Edits to a minibinder against a staphylococcal YolD-like protein

The target is a YolD-like family protein from Staphylococcus.

Target sequence: MVLLNGVPFATIPEQYERLEQYIKDQTKIEKPILSQDQIEDINFRLSEKNSKSQKVEVQYFHDGHILSIYGSITKIDNWENTLYIKSHQNIISINLSNIYQID

Starting binder: MTLIEQAQQLHDNMAEFAAANPIEPDMREDIEHYLGKMQKNIDELTEYERTGGPERDVKIAATAFLSNAGHALGLLQEFVAREAAKAAEENQ

The predicted pose of the binder on its target:
Amino acid sequence: MVLLNGVPFATIPEQYERLEQYIKDQTKIEKPILSQDQIEDINFRLSEKNSKSQKVEVQYFHDGHILSIYGSITKIDNWENTLYIKSHQNIISINLSNIYQID
Amino acid sequence: MTLIEQAQQLHDNMAEFAAANPIEPDMREDIEHYLGKMQKNIDELTEYERTGGPERDVKIAATAFLSNAGHALGLLQEFVAREAAKAAEENQ
Repeated sequence: MVLLNGVPFATIPEQYERLEQYIKDQTKIEKPILSQDQIEDINFRLSEKNSKSQKVEVQYFHDGHILSIYGSITKIDNWENTLYIKSHQNIISINLSNIYQID
Repeated sequence: MTLIEQAQQLHDNMAEFAAANPIEPDMREDIEHYLGKMQKNIDELTEYERTGGPERDVKIAATAFLSNAGHALGLLQEFVAREAAKAAEENQ
């Protein structure tokens, strides 16, 4: 028996799944083409966040969608063209060419 | 319910659950970040509805909302799983 204070959790996953089904197939886009100014801004912000060990918000293109993640940069691998981000207990990898925006 | 109304309800329910439960500080920081981004996405969608914003921008904001909500949901599910494990251990 789990003691959960005040607010039922049970409907939250169902609400998410309903929204996911409604949105997912209707929202695919082509990969955005970034301007040189946008590319330079991404490179500058990546370098700045990495050097200051700051958490970063990354938006990136994946399979027709712009996804978002908030986390700490663990590695930037220029040979593999890959950014590695730790978000709580997970590390994900993002190809640098797929980055849409760094905040 | 409209897309925007469903998104707002999901955000509000997650926020209420997070506020009412003893989530540890590191997990709480990430949940609150994603909730903030979800609200920003809702505000973007609301503005686009009002102004007739481009279909592409609506799609981007909607999928960003879903991405942020998925991360928040995963963290909330982790919290619930930890609490369930604690309760099971105490009943032994």

All structures and binding outcomes here are predictions from a modelled interface, not measurements.

1. What does Glu29Ser/Ala69Thr do to the starting binder? Glu29 only grazes target Lys55 and Tyr70, while Ala69 rests against target Tyr16. Prediction: Computed binding is about the same. Ser29 has no lasting contact and Thr69 keeps the same partner, so the extra bulk at 69 seems to add little.

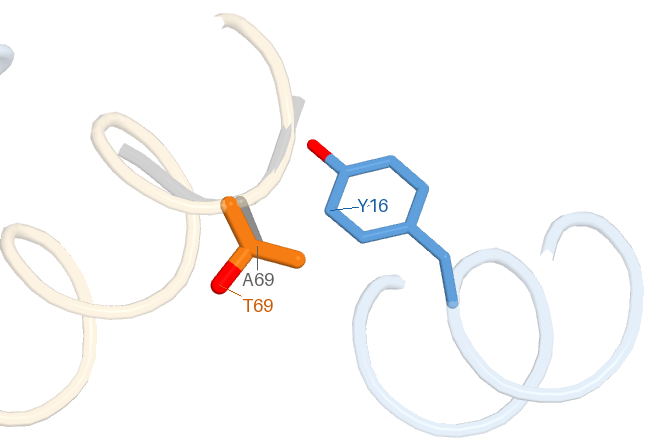
Ala69Thr beside target Tyr16, with the old side chain gray, the new one orange and target residues blue. These views use one predicted model apiece and draw its polar contacts as dashes; the description keeps to bonds found in a majority of the models.

2. How does Leu73Phe fare? The leucine, in the binder's third helix, lies against target Pro13 and Tyr16. Prediction: Affinity is essentially unchanged in the model. The ring also reaches target Phe9 and Ile12, but leucine may already cover this hydrophobic patch well enough.

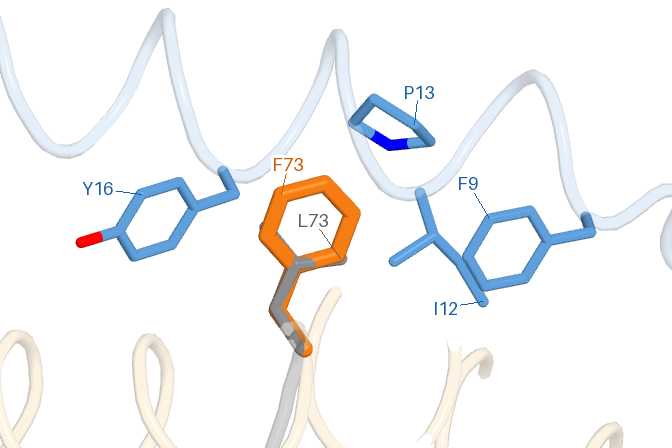
Leu73Phe with target Phe9, Ile12, Pro13 and Tyr16.

3. What follows from Gly70Asp/Leu75Tyr? Gly70 brushes target Tyr16, and Leu75 leans on target His88. Prediction: This mutant comes out level with the starting binder. Asp70 meets Tyr16, and Tyr75 hydrogen-bonds to target Ser87 and the His88 backbone. Losses elsewhere, including binder Leu10's contact with target Leu19, may offset these gains.

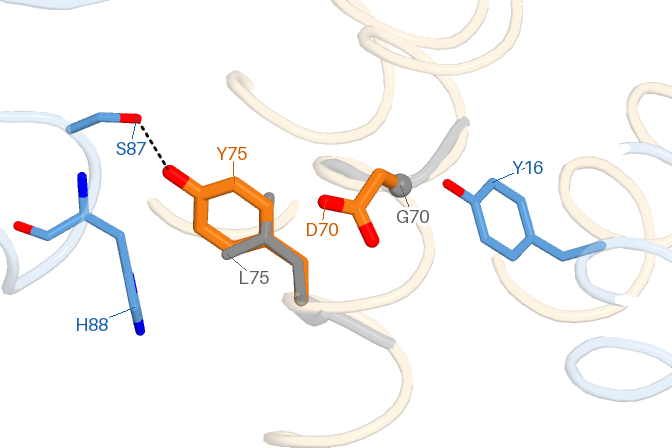
Gly70Asp/Leu75Tyr with target Tyr16, Ser87 and His88.

4. What about Arg56Asp/Ala84Leu? Arg56 skims target Ile29, Glu30 and Pro32, and Ala84 hardly reaches target Val2. Prediction: Computed binding holds steady. Asp56 makes only faint contact with Ile29, while Leu84 settles against Val2. Both positions appear peripheral, which could explain why even a charge reversal is tolerated.

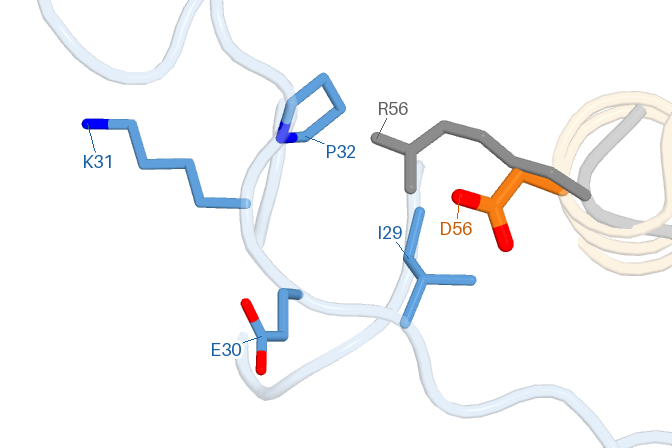
Arg56Asp with target Ile29, Glu30, Lys31 and Pro32.

5. What is the effect of Ser67Thr/Leu75Phe? Ser67 touches target Leu67 and hydrogen-bonds to the backbone of target Ser68, in a strand; Leu75 contacts target His88. Prediction: The mutant is predicted to bind more weakly. Thr67 stays against the strand but loses the hydrogen bond, while Phe75 still meets His88. Since mutant 3 tolerates a ring at 75, the lost bond is a plausible cause, though neither edit is tested alone.

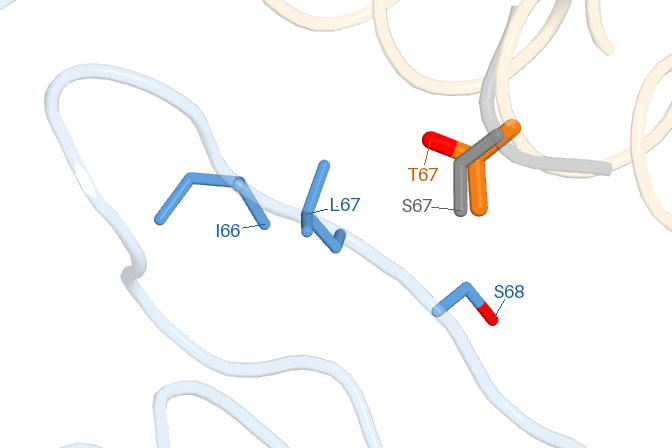
Ser67Thr with target Ile66, Leu67 and Ser68.

6. What happens with Asn13Asp/Lys37Arg? Asn13, in the first helix, touches target Ile12 and hydrogen-bonds to target Gln15. Lys37, in the second, lies alongside target Glu57. Prediction: Computed binding goes up, and this mutant becomes the current lead. Asp13 keeps the asparagine's contacts, while Arg37 forms salt bridges with target Glu57 and Asp103. Arginine's broad charged tip probably suits these acids, although the edits' contributions cannot be separated.

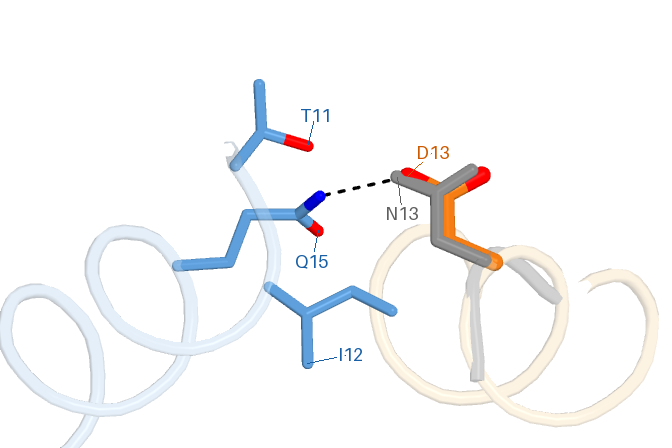
Asn13Asp with target Thr11, Ile12 and Gln15.

7. How does Leu66Phe/Glu78Gln compare with the current lead? Leu66 nestles among Tyr16, Leu19, Glu20 and Ile23 of a target helix, and Glu78 now hydrogen-bonds to target His88. Prediction: There is little difference in predicted affinity. Phe66 retains these partners except Leu19, and Gln78 only brushes target His88 and Gln89. The helix surface seems to accept either hydrophobic side chain, and the His88 bond looks dispensable here.

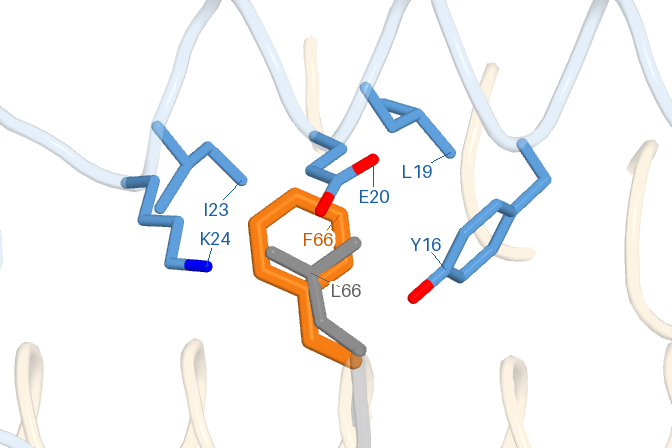
Leu66Phe with target Tyr16, Leu19, Glu20, Ile23 and Lys24.

8. What comes of Leu3Tyr/Lys59His? Leu3 sits against target Tyr22 and Ile23, and Lys59 against Thr27 and Ile29 in a target loop. Prediction: The modelled interaction is about as strong as before. Both rings preserve those contacts, and His59 adds a hydrogen bond to the backbone of target Gln26. That bond may merely replace one to water.

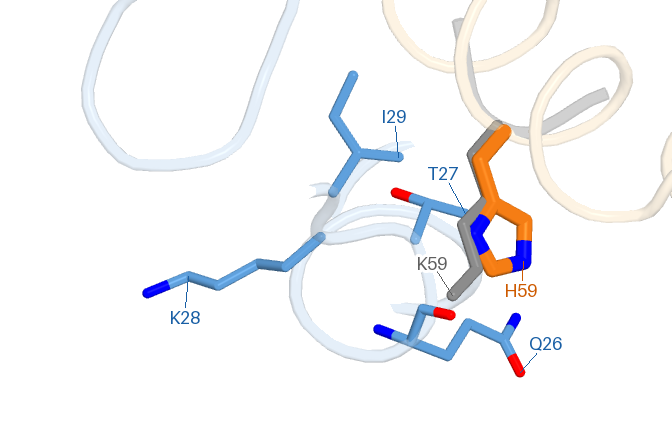
Lys59His with target Gln26, Thr27, Lys28 and Ile29.

9. What does His33Tyr do alone? The histidine contacts Glu57 and Tyr70 on the target's strands, hydrogen-bonding to Glu57. Prediction: It comes out neither ahead nor behind in the prediction. Tyrosine makes the same contacts, suggesting that either polar ring can do this job.

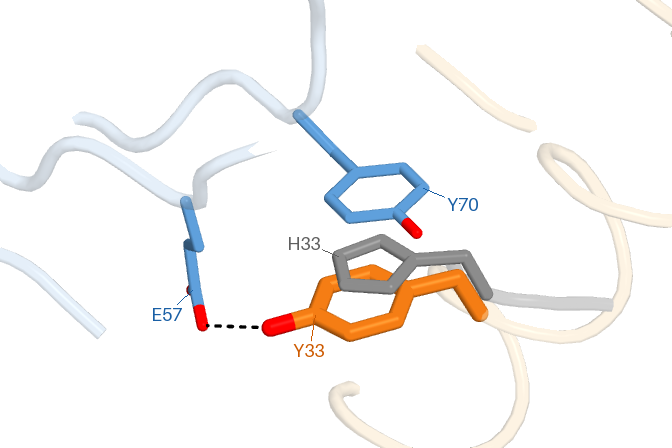
His33Tyr with target Glu57 and Tyr70.

10. And Gln6Glu? Gln6, in the first helix, lies against target Leu19. Prediction: Computed binding scarcely moves. Glu6 lies there too, presumably because this contact depends on the side chain's shape more than its charge.

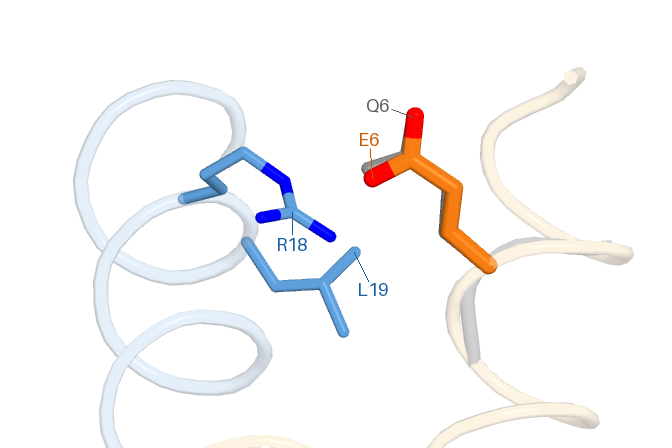
Gln6Glu with target Arg18 and Leu19.

11. Where does Leu10Ile/Lys59Leu land? Leu10 fits among target Ile12, Gln15, Tyr16 and Leu19, with a backbone hydrogen bond to Gln15. Lys59 spans target Thr27 and Ile29. Prediction: Predicted affinity is much lower. Ile10 loses Ile12, Tyr16 and the hydrogen bond, while Leu59 loses Thr27. Isoleucine branches nearer the backbone and may fill this site poorly, and leucine lacks the polar end that lysine and histidine offer at 59. Either edit, or both, could be responsible.

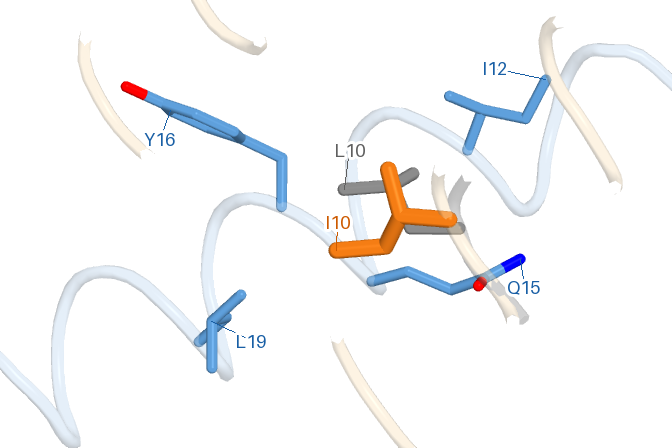
Leu10Ile with target Ile12, Gln15, Tyr16 and Leu19.

12. How does Glu29Asn/Glu78Ala turn out? Glu29 sits at the fringe of target Lys55 and Tyr70, and Glu78 touches and hydrogen-bonds to target His88. Prediction: The modelled interaction gets weaker. Neither new residue holds a contact, and binder Ile60 loses target Ile29. Yet mutants 1 and 7 each give up one of these glutamates at no clear cost, so the contacts do not fully explain the drop.

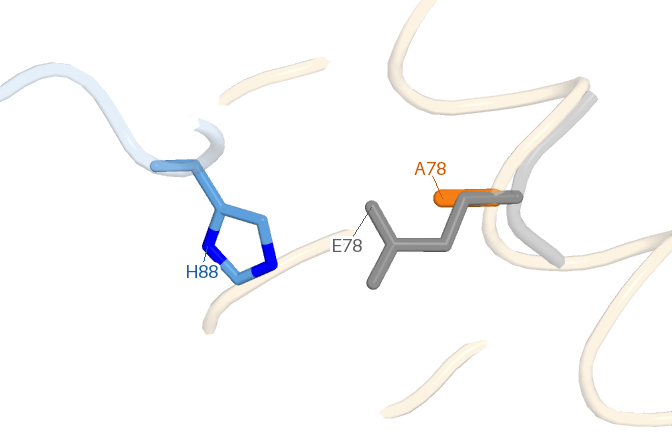
Glu78Ala with target His88.

13. What does Ala7Leu change? The alanine, in the first helix, makes only glancing contact with target Leu19. Prediction: This mutant is predicted to bind more tightly and becomes the current lead. Leu7 rests firmly against Leu19, probably burying hydrophobic surface that alanine is too short to cover. The gain comes despite binder Ala62 losing target Ile23 and binder Leu66 losing its packing against target Tyr16.

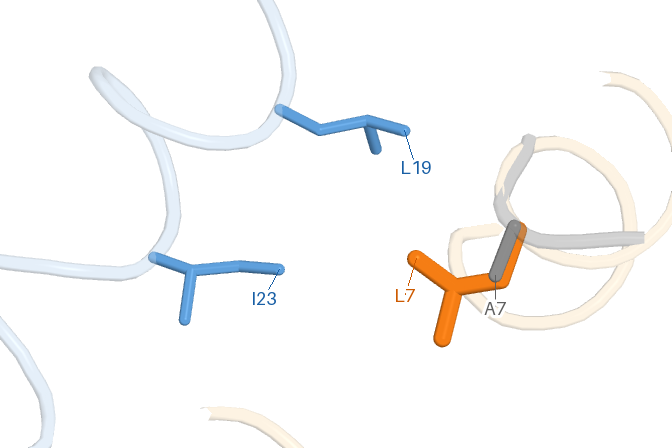
Ala7Leu with target Leu19 and Ile23.

14. What results from Gln6Glu/His71Asn? Gln6 now hydrogen-bonds to target Arg18 as well as touching Leu19. His71 hydrogen-bonds to the target's Ser68 backbone and leans on its Ile69. Prediction: Computed binding stays close to that of the current lead. Glu6 forms a salt bridge with Arg18 but leaves Leu19, and Asn71 keeps the backbone bond but leaves Ile69. The gain and losses may cancel.

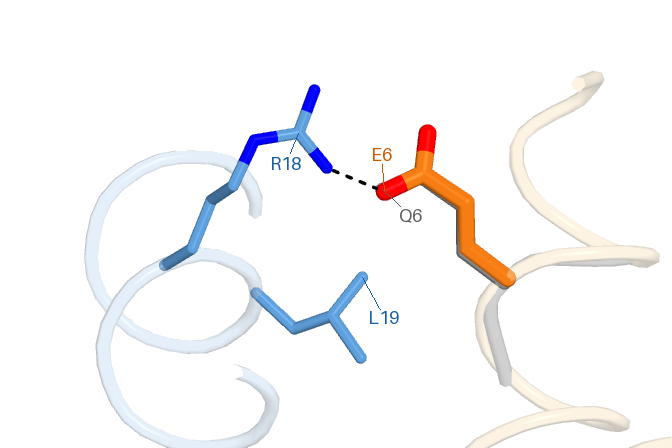
Gln6Glu with target Arg18 and Leu19.

15. How does His33Tyr/Ala64Gln perform? His33 engages target Glu57 and Tyr70, while Ala64, in the third helix, scarcely reaches target Gln59 and Ile66. Prediction: It comes out ahead in the prediction and becomes the current lead. Tyr33 keeps the histidine's contacts. Gln64 fits against Gln59 and Ile66 and hydrogen-bonds to the Ile66 backbone. Because His33Tyr alone makes little difference on an earlier lead, the likelier source is Gln64, whose amide can reach the target strand.

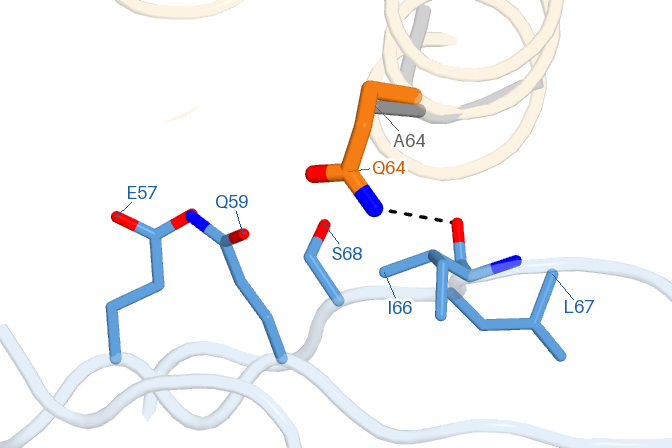
Ala64Gln with target Glu57, Gln59, Ile66, Leu67 and Ser68.

16. What is the result of Met27Pro/Ala84Thr? Met27, in the second helix, touches target His88, and Ala84 has no lasting partner. Prediction: Predicted affinity is much the same. Pro27 gives up His88 and Thr84 only grazes target Val2, which suggests that the methionine's contact contributes little.

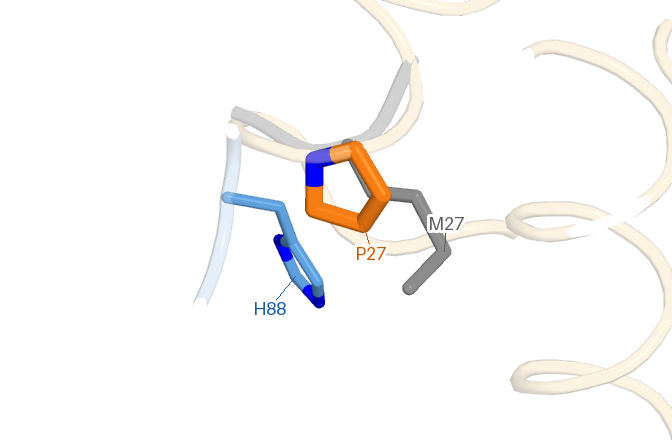
Met27Pro with target His88.

The best design overall is mutant 15, which carries Ala7Leu/Asn13Asp/His33Tyr/Lys37Arg/Ala64Gln. It is predicted to bind far more tightly than the starting binder, and its interface is modelled with confidence.

Final binder: MTLIEQLQQLHDDMAEFAAANPIEPDMREDIEYYLGRMQKNIDELTEYERTGGPERDVKIAATQFLSNAGHALGLLQEFVAREAAKAAEENQ

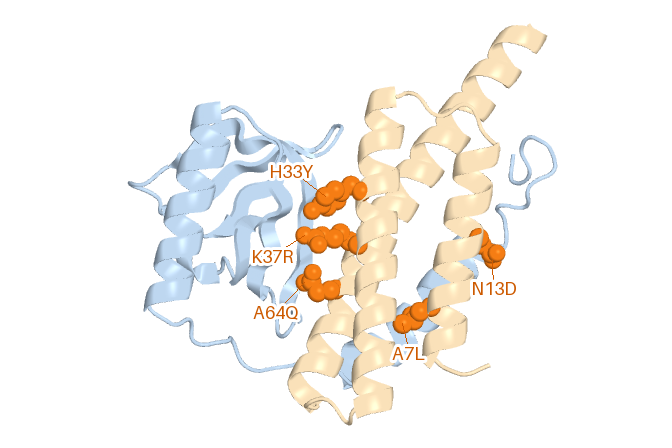
The whole final complex, with the target pale blue, the binder pale orange and side chains that differ from the start as orange spheres.

What does this target want from a binder? Along the target's helical surface from Ile12 to Ile23, the predictions favor hydrophobic cover from binder positions 3, 7, 10, 66 and 73. Leucine serves at each, and at 7 it improves on alanine. Rings at 3, 66 and 73 are tolerated without a predicted gain. Binder Phe17, Leu76 and Val80 cover target Phe9, though they are never varied.

Along the target's strands, the predictions favor polar side chains that reach backbone or charged partners. These are glutamine at binder position 64 for the Ile66 backbone, serine at 67 and histidine or asparagine at 71 for the Ser68 backbone, and histidine or tyrosine at 33 for Glu57. Arginine at 37, introduced together with Asp13, pairs with target Glu57 and Asp103. Beside the target's Thr27 loop, lysine or histidine suits binder position 59.

The combinations to avoid, according to the predictions, are Ser67Thr/Leu75Phe, Glu29Asn/Glu78Ala and especially Leu10Ile/Lys59Leu. Extra contacts alone do not ensure higher computed affinity, and the edits tried at binder positions 27, 56 and 84 leave it about where it was.